Designing a minibinder against a DUF484 family protein, one variant at a time

The target is a DUF484 family protein from Sphingomonadales; the chain used here may be one domain of it.

Target sequence: MSDNKVIDFQTEAIGRLRTAVARLGEQNEALLAYARGHAGAAAQIHAAVLSALEAEGFEHLAHVITQDWVDILGLDAIGLALVGAQQGLRLGATGLQLVDPAQVADWFPGSELVALRSADAGSAIFGPAAPLIRSEALVRLSLGAPLPEGLLALGSRHPHNFDGVGGSELLLFLGGVASRLLTRFLSA

Starting binder, the first baseline: SHKEGDRIMHYILTLMQLIAELMEMKDNSGSKKEKKELQKEIEELEKKLDEAVEAFNEAFRRNQ

The two are predicted to dock like this:
Amino acid sequence: MSDNKVIDFQTEAIGRLRTAVARLGEQNEALLAYARGHAGAAAQIHAAVLSALEAEGFEHLAHVITQDWVDILGLDAIGLALVGAQQGLRLGATGLQLVDPAQVADWFPGSELVALRSADAGSAIFGPAAPLIRSEALVRLSLGAPLPEGLLALGSRHPHNFDGVGGSELLLFLGGVASRLLTRFLSA
Amino acid sequence: SHKEGDRIMHYILTLMQLIAELMEMKDNSGSKKEKKELQKEIEELEKKLDEAVEAFNEAFRRNQ
């Protein structure tokens, strides 16, 4: 009886240890995947910044942002817009877009500088690429008066591309760099 | 070249600033006649702005 109770107790303790090892193993794998994902995103952001530092004017910078950054950041489309005082959206085919303050307020109901969104189609700022987009990050660009506010749109066909932890900090950094370079070229 | 796009961008920024100033003037006006005249001027400038944005985007596409 006492030997059978000791064996049963050891069996239950071993079972609890196996469960704990499995749970901690899963937690450790999740932490490692998060760390690798963040390091990969940071490397992409660093490469994007370095490419933008080579720009020699606004048009050149706009090419880097809307074209080169697509490949560097592993995205499907990037839109660049200015916020005007006009009523209604004034959208070109591709390249630079003009948006109005009502649309910005709709995208950013609080005081956030980054809005992460998932939808069946991307924001109109992506132009012809909008139907492809399933997730997007919208980043406000403060250029300082008298310059208009800017908006950077990052788009992916994958519905959860921007759900990763730490992404907003990296996007804020990228937006800050873009804002400073745009201000430099637009104030000249 | 990139200089063409930068020149067009300077024009776009000037148009946007002028439109914003005229819209403020319209909002502050107490004259219905002045509001209508300002609105017509704003609409003409918005057409020029649309044309300038298209010209920038055409120059942008050529430099790919």

Every structure and every outcome below is computed, not measured: a structure prediction model builds each complex, and the effect on binding is judged from how it rates the interface.

Start with two positions on the binder's first helix. What happens with p.Asp6Ile/p.Met25Glu, which trades an acid for a greasy side chain at one site and does the reverse at the other?

Prediction: the effect is strongly positive, and both swaps join the baseline. In the starting design, the Asp6 side chain hydrogen-bonds to the backbone of target Phe58 and Glu59 and lies against Gly57 and Phe58. Ile6 gives up those hydrogen bonds and rests on Phe58 and Leu186 instead. Position 25 has no lasting target contact before or after. The whole binder also shifts, and binder His10 gains a side-chain hydrogen bond to the backbone of Leu186. The new greasy contact may help, but the shift and the paired swap leave the credit undivided.

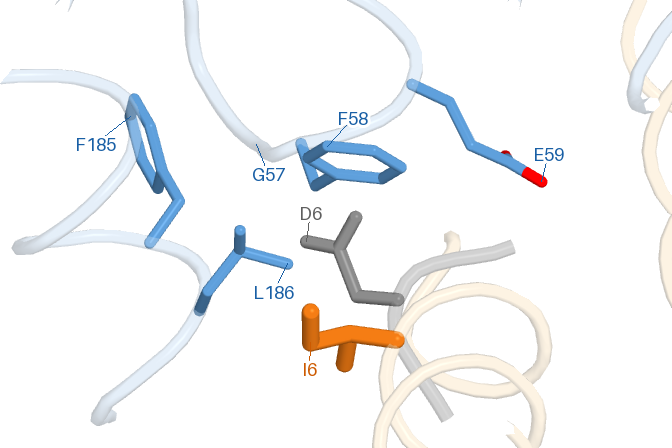
Close-up of p.Asp6Ile, with the old side chain in gray, the new one in orange and target residues Gly57, Phe58, Glu59, Phe185 and Leu186 in blue. Only one of the repeated predictions is pictured each time, with dashes for its possible hydrogen bonds; the text counts only contacts that most of the models share.

Next, a gentler change on the same helix. Does p.Glu21Asp, which keeps the negative charge but shortens the side chain, matter to the baseline?

Prediction: the effect is neutral, and the baseline stays as it is. Neither Glu21 nor Asp21 holds a lasting contact with the target. With the charge kept and nothing nearby to lose, a small change in length probably has little to act on.

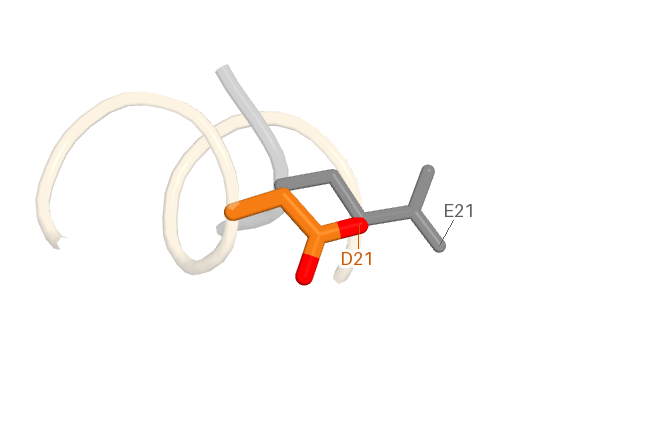
Close-up of p.Glu21Asp, where no target residue is close enough to be drawn.

What about p.Gln17Met, which replaces a polar side chain on helix 1 with a greasy one of similar length?

Prediction: no real change, so Gln17 remains. Both side chains only graze target Pro146, at the rim of the interface. Binder Met16 loses its contact with Gln87, yet the overall judgement hardly moves. A likely reading is that so light a contact gives either side chain little influence.

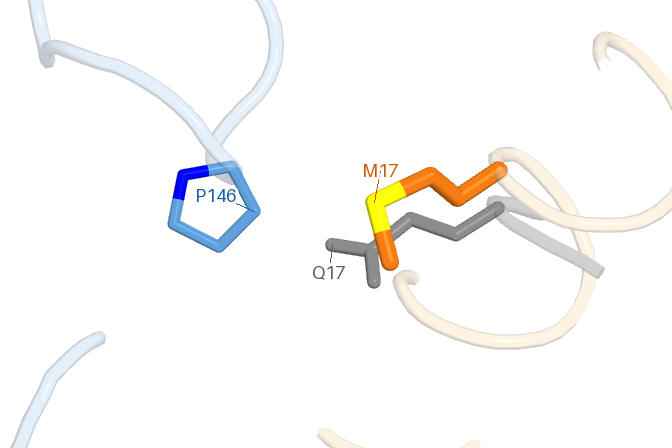
Close-up of p.Gln17Met beside target residue Pro146.

Now two neighbors on helix 1 shrink together. How does the baseline take p.Met9Ala/p.His10Val?

Prediction: the effect is negative, and neither swap is kept. Met9 lies against target Phe58 and Leu186; Ala9 still reaches Phe58 but loses Leu186. The His10 side chain hydrogen-bonds to the backbone of Leu186, whereas Val10 can only rest against that residue. Binder Phe60 also loses its contact with Ala93. Less greasy surface and a missing hydrogen bond plausibly both cost something, though the pair cannot be separated.

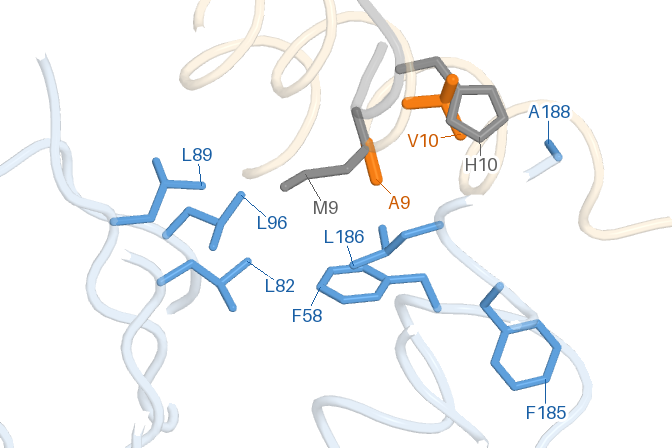
Close-up of p.Met9Ala/p.His10Val with target residues Phe58, Leu82, Leu89, Leu96, Phe185, Leu186 and Ala188.

Move to the end of the binder's second helix. Can p.Phe60Met, a flexible greasy side chain in place of an aromatic ring, do the same job?

Prediction: the effect is negative, and Phe60 stays. The phenylalanine touches target Glu59 and the loop residues Ala93, Thr94 and Gly95. The methionine keeps only Glu59, and the binder shifts. New contacts appear elsewhere, including backbone hydrogen bonds from binder Gly5 and Ile6 to Glu59, but they do not make up the difference. The broad, flat ring probably covers this loop better than a slim, flexible chain.

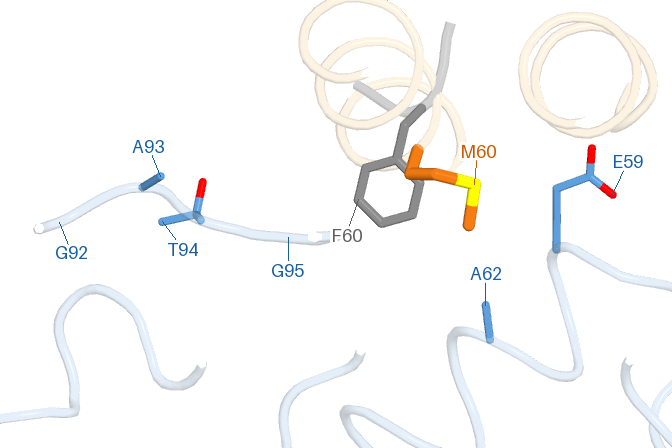
Close-up of p.Phe60Met with target residues Glu59, Ala62, Gly92, Ala93, Thr94 and Gly95.

Suppose that methionine returns with a charge reversal elsewhere on helix 2. Where does p.Glu46Arg/p.Phe60Met leave the baseline?

Prediction: the effect is strongly negative, and the baseline is unchanged. The model cannot settle on a placement for this variant, so there are no new contacts to read. In the baseline, Glu46 only brushes target Gln87, while Phe60 covers Glu59 and the loop from Ala93 to Gly95. The methionine alone is less damaging, so the arginine may add to the harm, but it is never tried by itself.

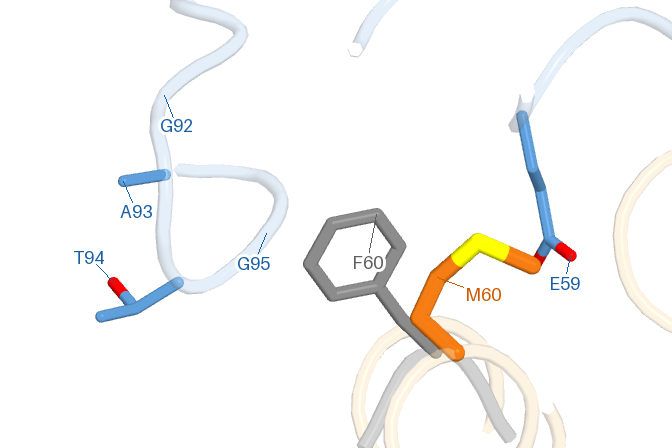
Close-up of p.Phe60Met from the double variant, laid onto the earlier design's pose, with target residues Glu59, Gly92, Ala93, Thr94 and Gly95.

One turn earlier on helix 2 sits another aromatic residue. What does p.Phe56Arg do, replacing its ring with a long, positively charged chain?

Prediction: strongly negative, and Phe56 is retained. The phenylalanine nestles against target Phe58, Glu59 and Leu96. The arginine holds no lasting contact, and the binder lands in a different pose. Putting a charge where a ring met greasy neighbors is the likely problem; the nearby acid Glu59 does not rescue it.

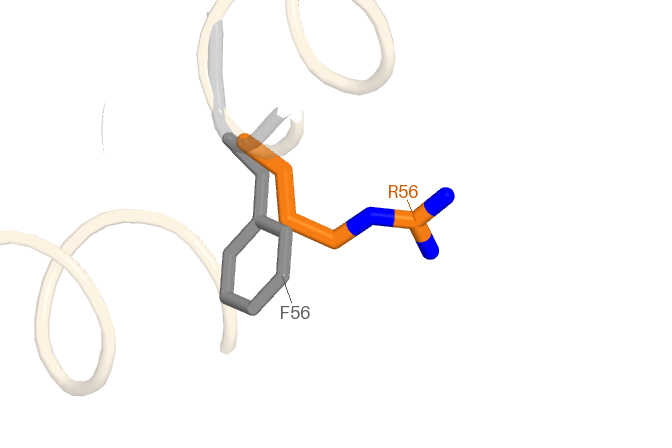
Close-up of p.Phe56Arg, with the old binder laid onto the new pose and no target residue close enough to be drawn.

Back to the middle of helix 1, with a partner on helix 2. Is there room for p.Leu13Tyr/p.Glu46Leu?

Prediction: the effect is strongly negative, and both original residues stay. Leu13 rests on target Pro148 and Glu46 only brushes Gln87; the variant has no dependable placement to compare with them. Tyrosine is bulkier than leucine and carries a hydroxyl, which may suit the Pro148 site poorly. The second swap leaves that unproven.

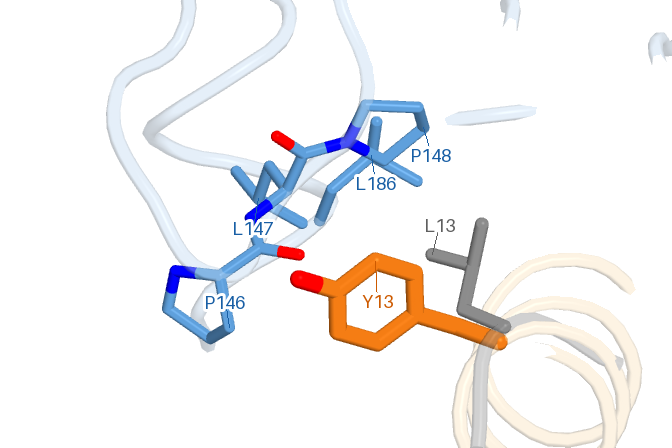
Close-up of p.Leu13Tyr, laid onto the earlier design's pose, with target residues Pro146, Leu147, Pro148 and Leu186.

Farther along helix 1, methionine gives way to a polar side chain. How does p.Met23Gln fare?

Prediction: the effect is positive, and Gln23 joins the baseline. Both side chains lie against the same target residue, Gln86, so the contact list alone does not explain the gain. One possibility is that a polar side chain is a better match for a polar neighbor than a greasy one.

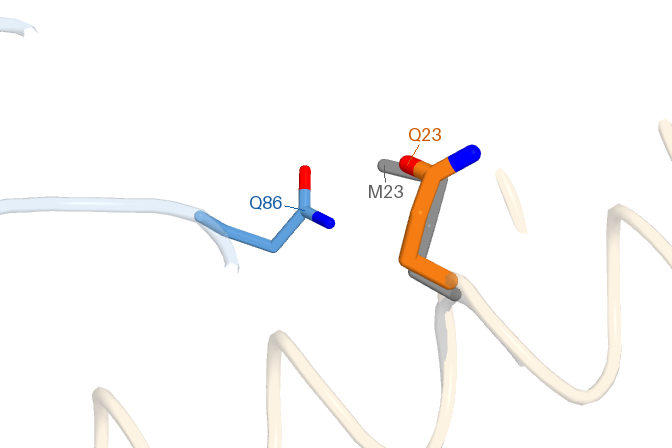
Close-up of p.Met23Gln beside target residue Gln86.

Return to position 13 with a subtler change. Does p.Leu13Met, greasy for greasy, improve the baseline?

Prediction: the effect is negative, so Leu13 stays. Leu13 touches target Pro148, while Met13 reaches Leu147, Pro148 and Leu186. More neighbors, yet a poorer judgement: the contacts do not explain this result. Methionine's greater flexibility may carry a cost, but that is only a guess.

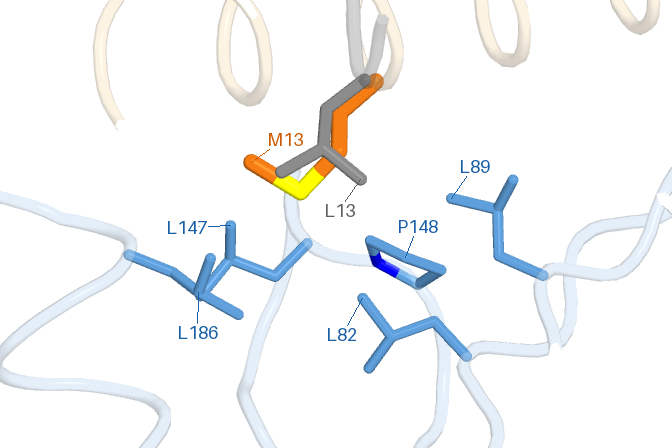
Close-up of p.Leu13Met with target residues Leu82, Leu89, Leu147, Pro148 and Leu186.

What if tyrosine comes back at that position with two different companions, as p.Leu13Tyr/p.Ala20Asp/p.Leu49Ile?

Prediction: the effect is strongly negative, and none of the three is kept. Again the model finds no placement it trusts. The baseline has Leu13 on target Pro148, Ala20 grazing Ala85 and Gln86, and Leu49 on Gln87 and Leu98. The larger, more polar tyrosine is a plausible source of trouble, but the added charge at position 20 is another, and the variant does not isolate either.

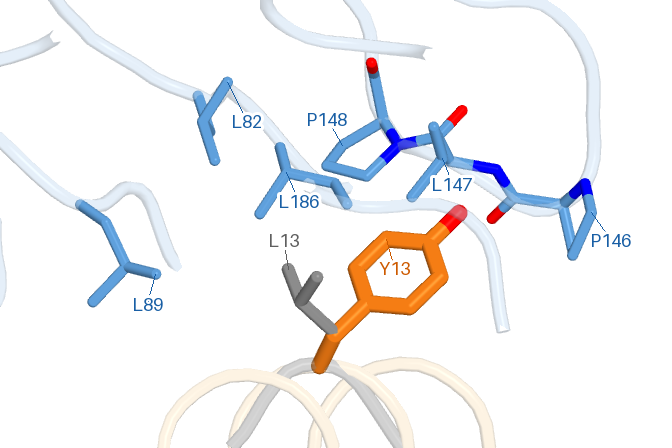
Close-up of p.Leu13Tyr, laid onto the earlier design's pose, with target residues Leu82, Leu89, Pro146, Leu147, Pro148 and Leu186.

Three contact positions now change at once. Can the baseline absorb p.Met9Arg/p.His10Tyr/p.Asn57Val?

Prediction: strongly negative, and all three are dropped. Before the change, Met9 lies on target Phe58, the His10 side chain hydrogen-bonds to the backbone of Leu186, and the Asn57 side chain does likewise with Leu96 while touching Gly95. The variant has no reliable pose. Valine's side chain cannot hydrogen-bond, and arginine brings charge to a greasy contact; either could hurt, and the blame is shared.

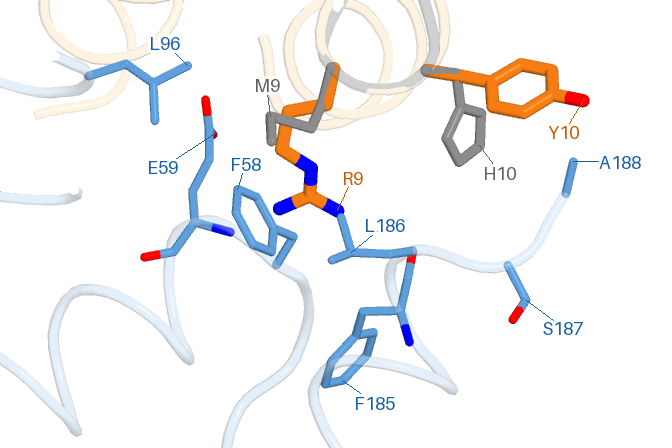
Close-up of p.Met9Arg/p.His10Tyr, laid onto the earlier design's pose, with target residues Phe58, Glu59, Leu96, Phe185, Leu186, Ser187 and Ala188.

Consider a more polar set: p.Met16Gln/p.Ile19His on helix 1 and p.Phe60Tyr on helix 2. Does keeping a ring at position 60 preserve the interface?

Prediction: it does not; the effect is strongly negative, and the baseline holds. Met16 touches target Gln87 and Leu89, Ile19 touches Gln86 and Gln87, and Phe60 covers Glu59 and Ala93 to Gly95. No trustworthy placement replaces them. All three swaps add polarity, which may weaken greasy contacts such as the one with Leu89, but no single swap can be blamed.

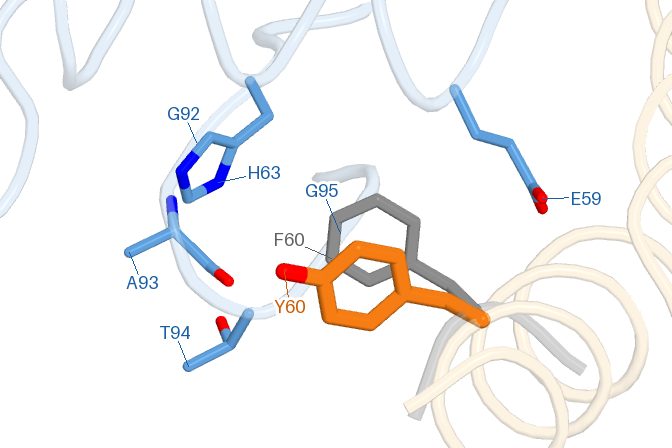
Close-up of p.Phe60Tyr, laid onto the earlier design's pose, with target residues Glu59, His63, Gly92, Ala93, Thr94 and Gly95.

Two swaps near the start of helix 1 join one on helix 2. What becomes of p.His2Asn/p.Gly5Tyr/p.Asn57Ser?

Prediction: the effect is strongly negative, and the original residues remain. His2 and Gly5 only skim target Glu59, while the Asn57 side chain touches Gly95 and hydrogen-bonds to the backbone of Leu96. The variant again lacks a believable pose. Tyrosine is far larger than glycine and may crowd the interface, while serine is shorter than asparagine and may not reach as far; the data do not choose between them.

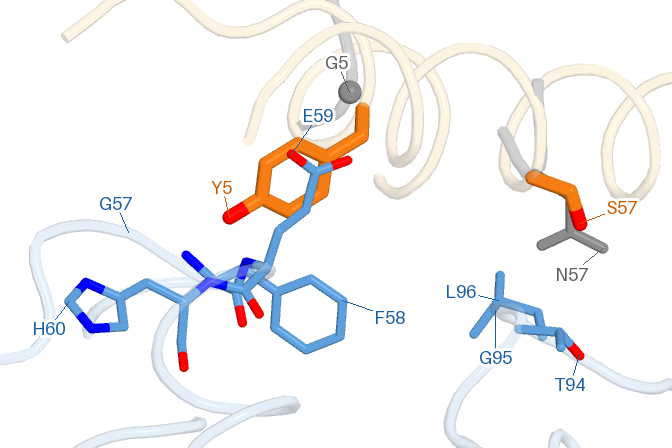
Close-up of p.Asn57Ser/p.Gly5Tyr, laid onto the earlier design's pose, with target residues Gly57, Phe58, Glu59, His60, Thr94, Gly95 and Leu96.

Now aromatic side chains go in at both ends of the binder, while position 6 returns to its original acid. What does p.His2Tyr/p.Ile6Asp/p.Phe60Trp do?

Prediction: the effect is positive, and all three swaps enter the baseline. Tyr2 lies against target Glu59, His60 and His63, where His2 only skimmed Glu59. Asp6 trades Ile6's contact with Leu186 for side-chain hydrogen bonds to the backbone of Phe58 and Glu59. Trp60 spreads over Glu59, Ala62, His63, Leu91 and Gly95, and its side chain hydrogen-bonds to the backbone of Ala93. Some contacts from Phe56 and Asn57 are lost. Larger aromatic surfaces probably help, but the three swaps share the credit.

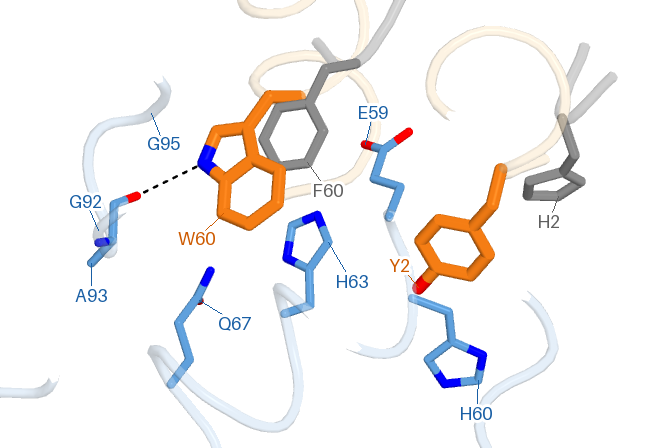
Close-up of p.Phe60Trp/p.His2Tyr with target residues Glu59, His60, His63, Gln67, Gly92, Ala93 and Gly95.

Against this newer baseline, does p.Leu13Met/p.Leu49Ile, two greasy-for-greasy swaps, change anything?

Prediction: the effect is neutral, and the baseline stands. Position 13 still touches target Pro148 and Leu186, and position 49 still touches Gln87 and Leu98. Binder Met9 gains Leu186 and Gln17 gains Pro146, while Asp6 loses its contact with Phe58. Similar greasy character at both sites probably keeps the balance. Methionine at 13 does worse alone in the earlier baseline, so its effect may depend on its surroundings.

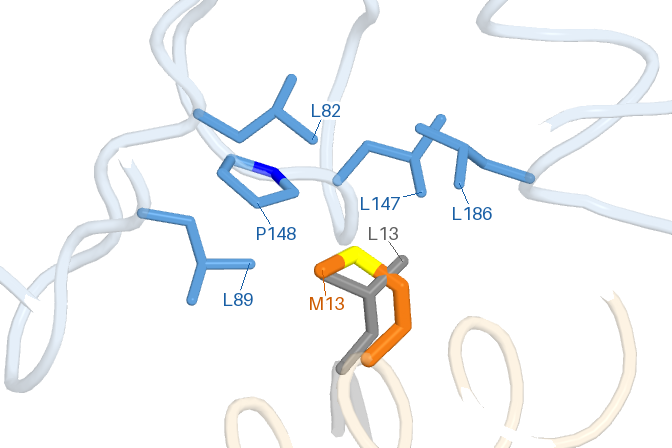
Close-up of p.Leu13Met with target residues Leu82, Leu89, Leu147, Pro148 and Leu186.

The overall best is therefore the baseline carrying p.His2Tyr, p.Met23Gln, p.Met25Glu and p.Phe60Trp, with Asp6 as it was at the start. Relative to the starting design, its predicted effect is strongly positive.

Final binder: SYKEGDRIMHYILTLMQLIAELQEEKDNSGSKKEKKELQKEIEELEKKLDEAVEAFNEAWRRNQ

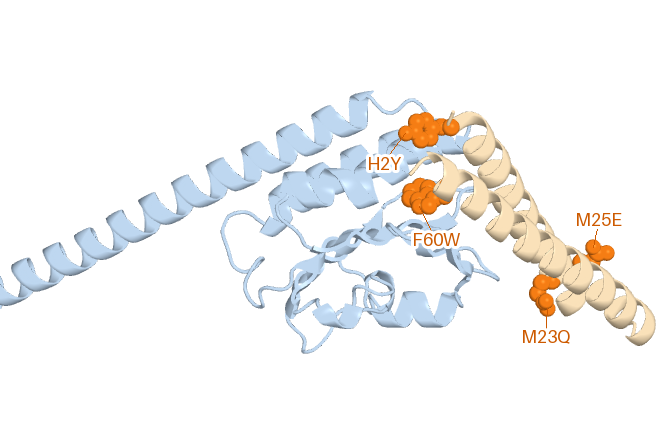
The whole final complex, with the target in pale blue, the binder in pale orange and the side chains that differ from the start as orange spheres.

What does this target want from a binder? The predictions favor a broad aromatic grip from helix 2. Position 56 needs its phenylalanine against target Phe58 and Leu96, and arginine there is to be avoided. At position 60, phenylalanine beats methionine, and tryptophan belongs to a successful group; tyrosine appears only in a failed group, so a ring alone is no guarantee.

On helix 1, leucine is the safest choice at position 13, near Pro148 and Leu186. Methionine ranges from negative to neutral, and both groups containing tyrosine fail. Met9 and His10 look worth keeping together, one for greasy contact and the other for hydrogen bonds to the target's backbone near Leu186. Asn57 also looks worth keeping for its hydrogen bond to the backbone of Leu96, though its replacements were tested only in groups.

Tyrosine at position 2 and glutamine at 23 are favored, the latter on its own evidence. Position 6 is open: isoleucine and aspartate each appear in a successful group. Positions 17 and 21 tolerate the single swaps tried, so they offer little leverage. Above all, the predictions advise against placing charge in the greasy center or changing several contact residues at once without testing them singly.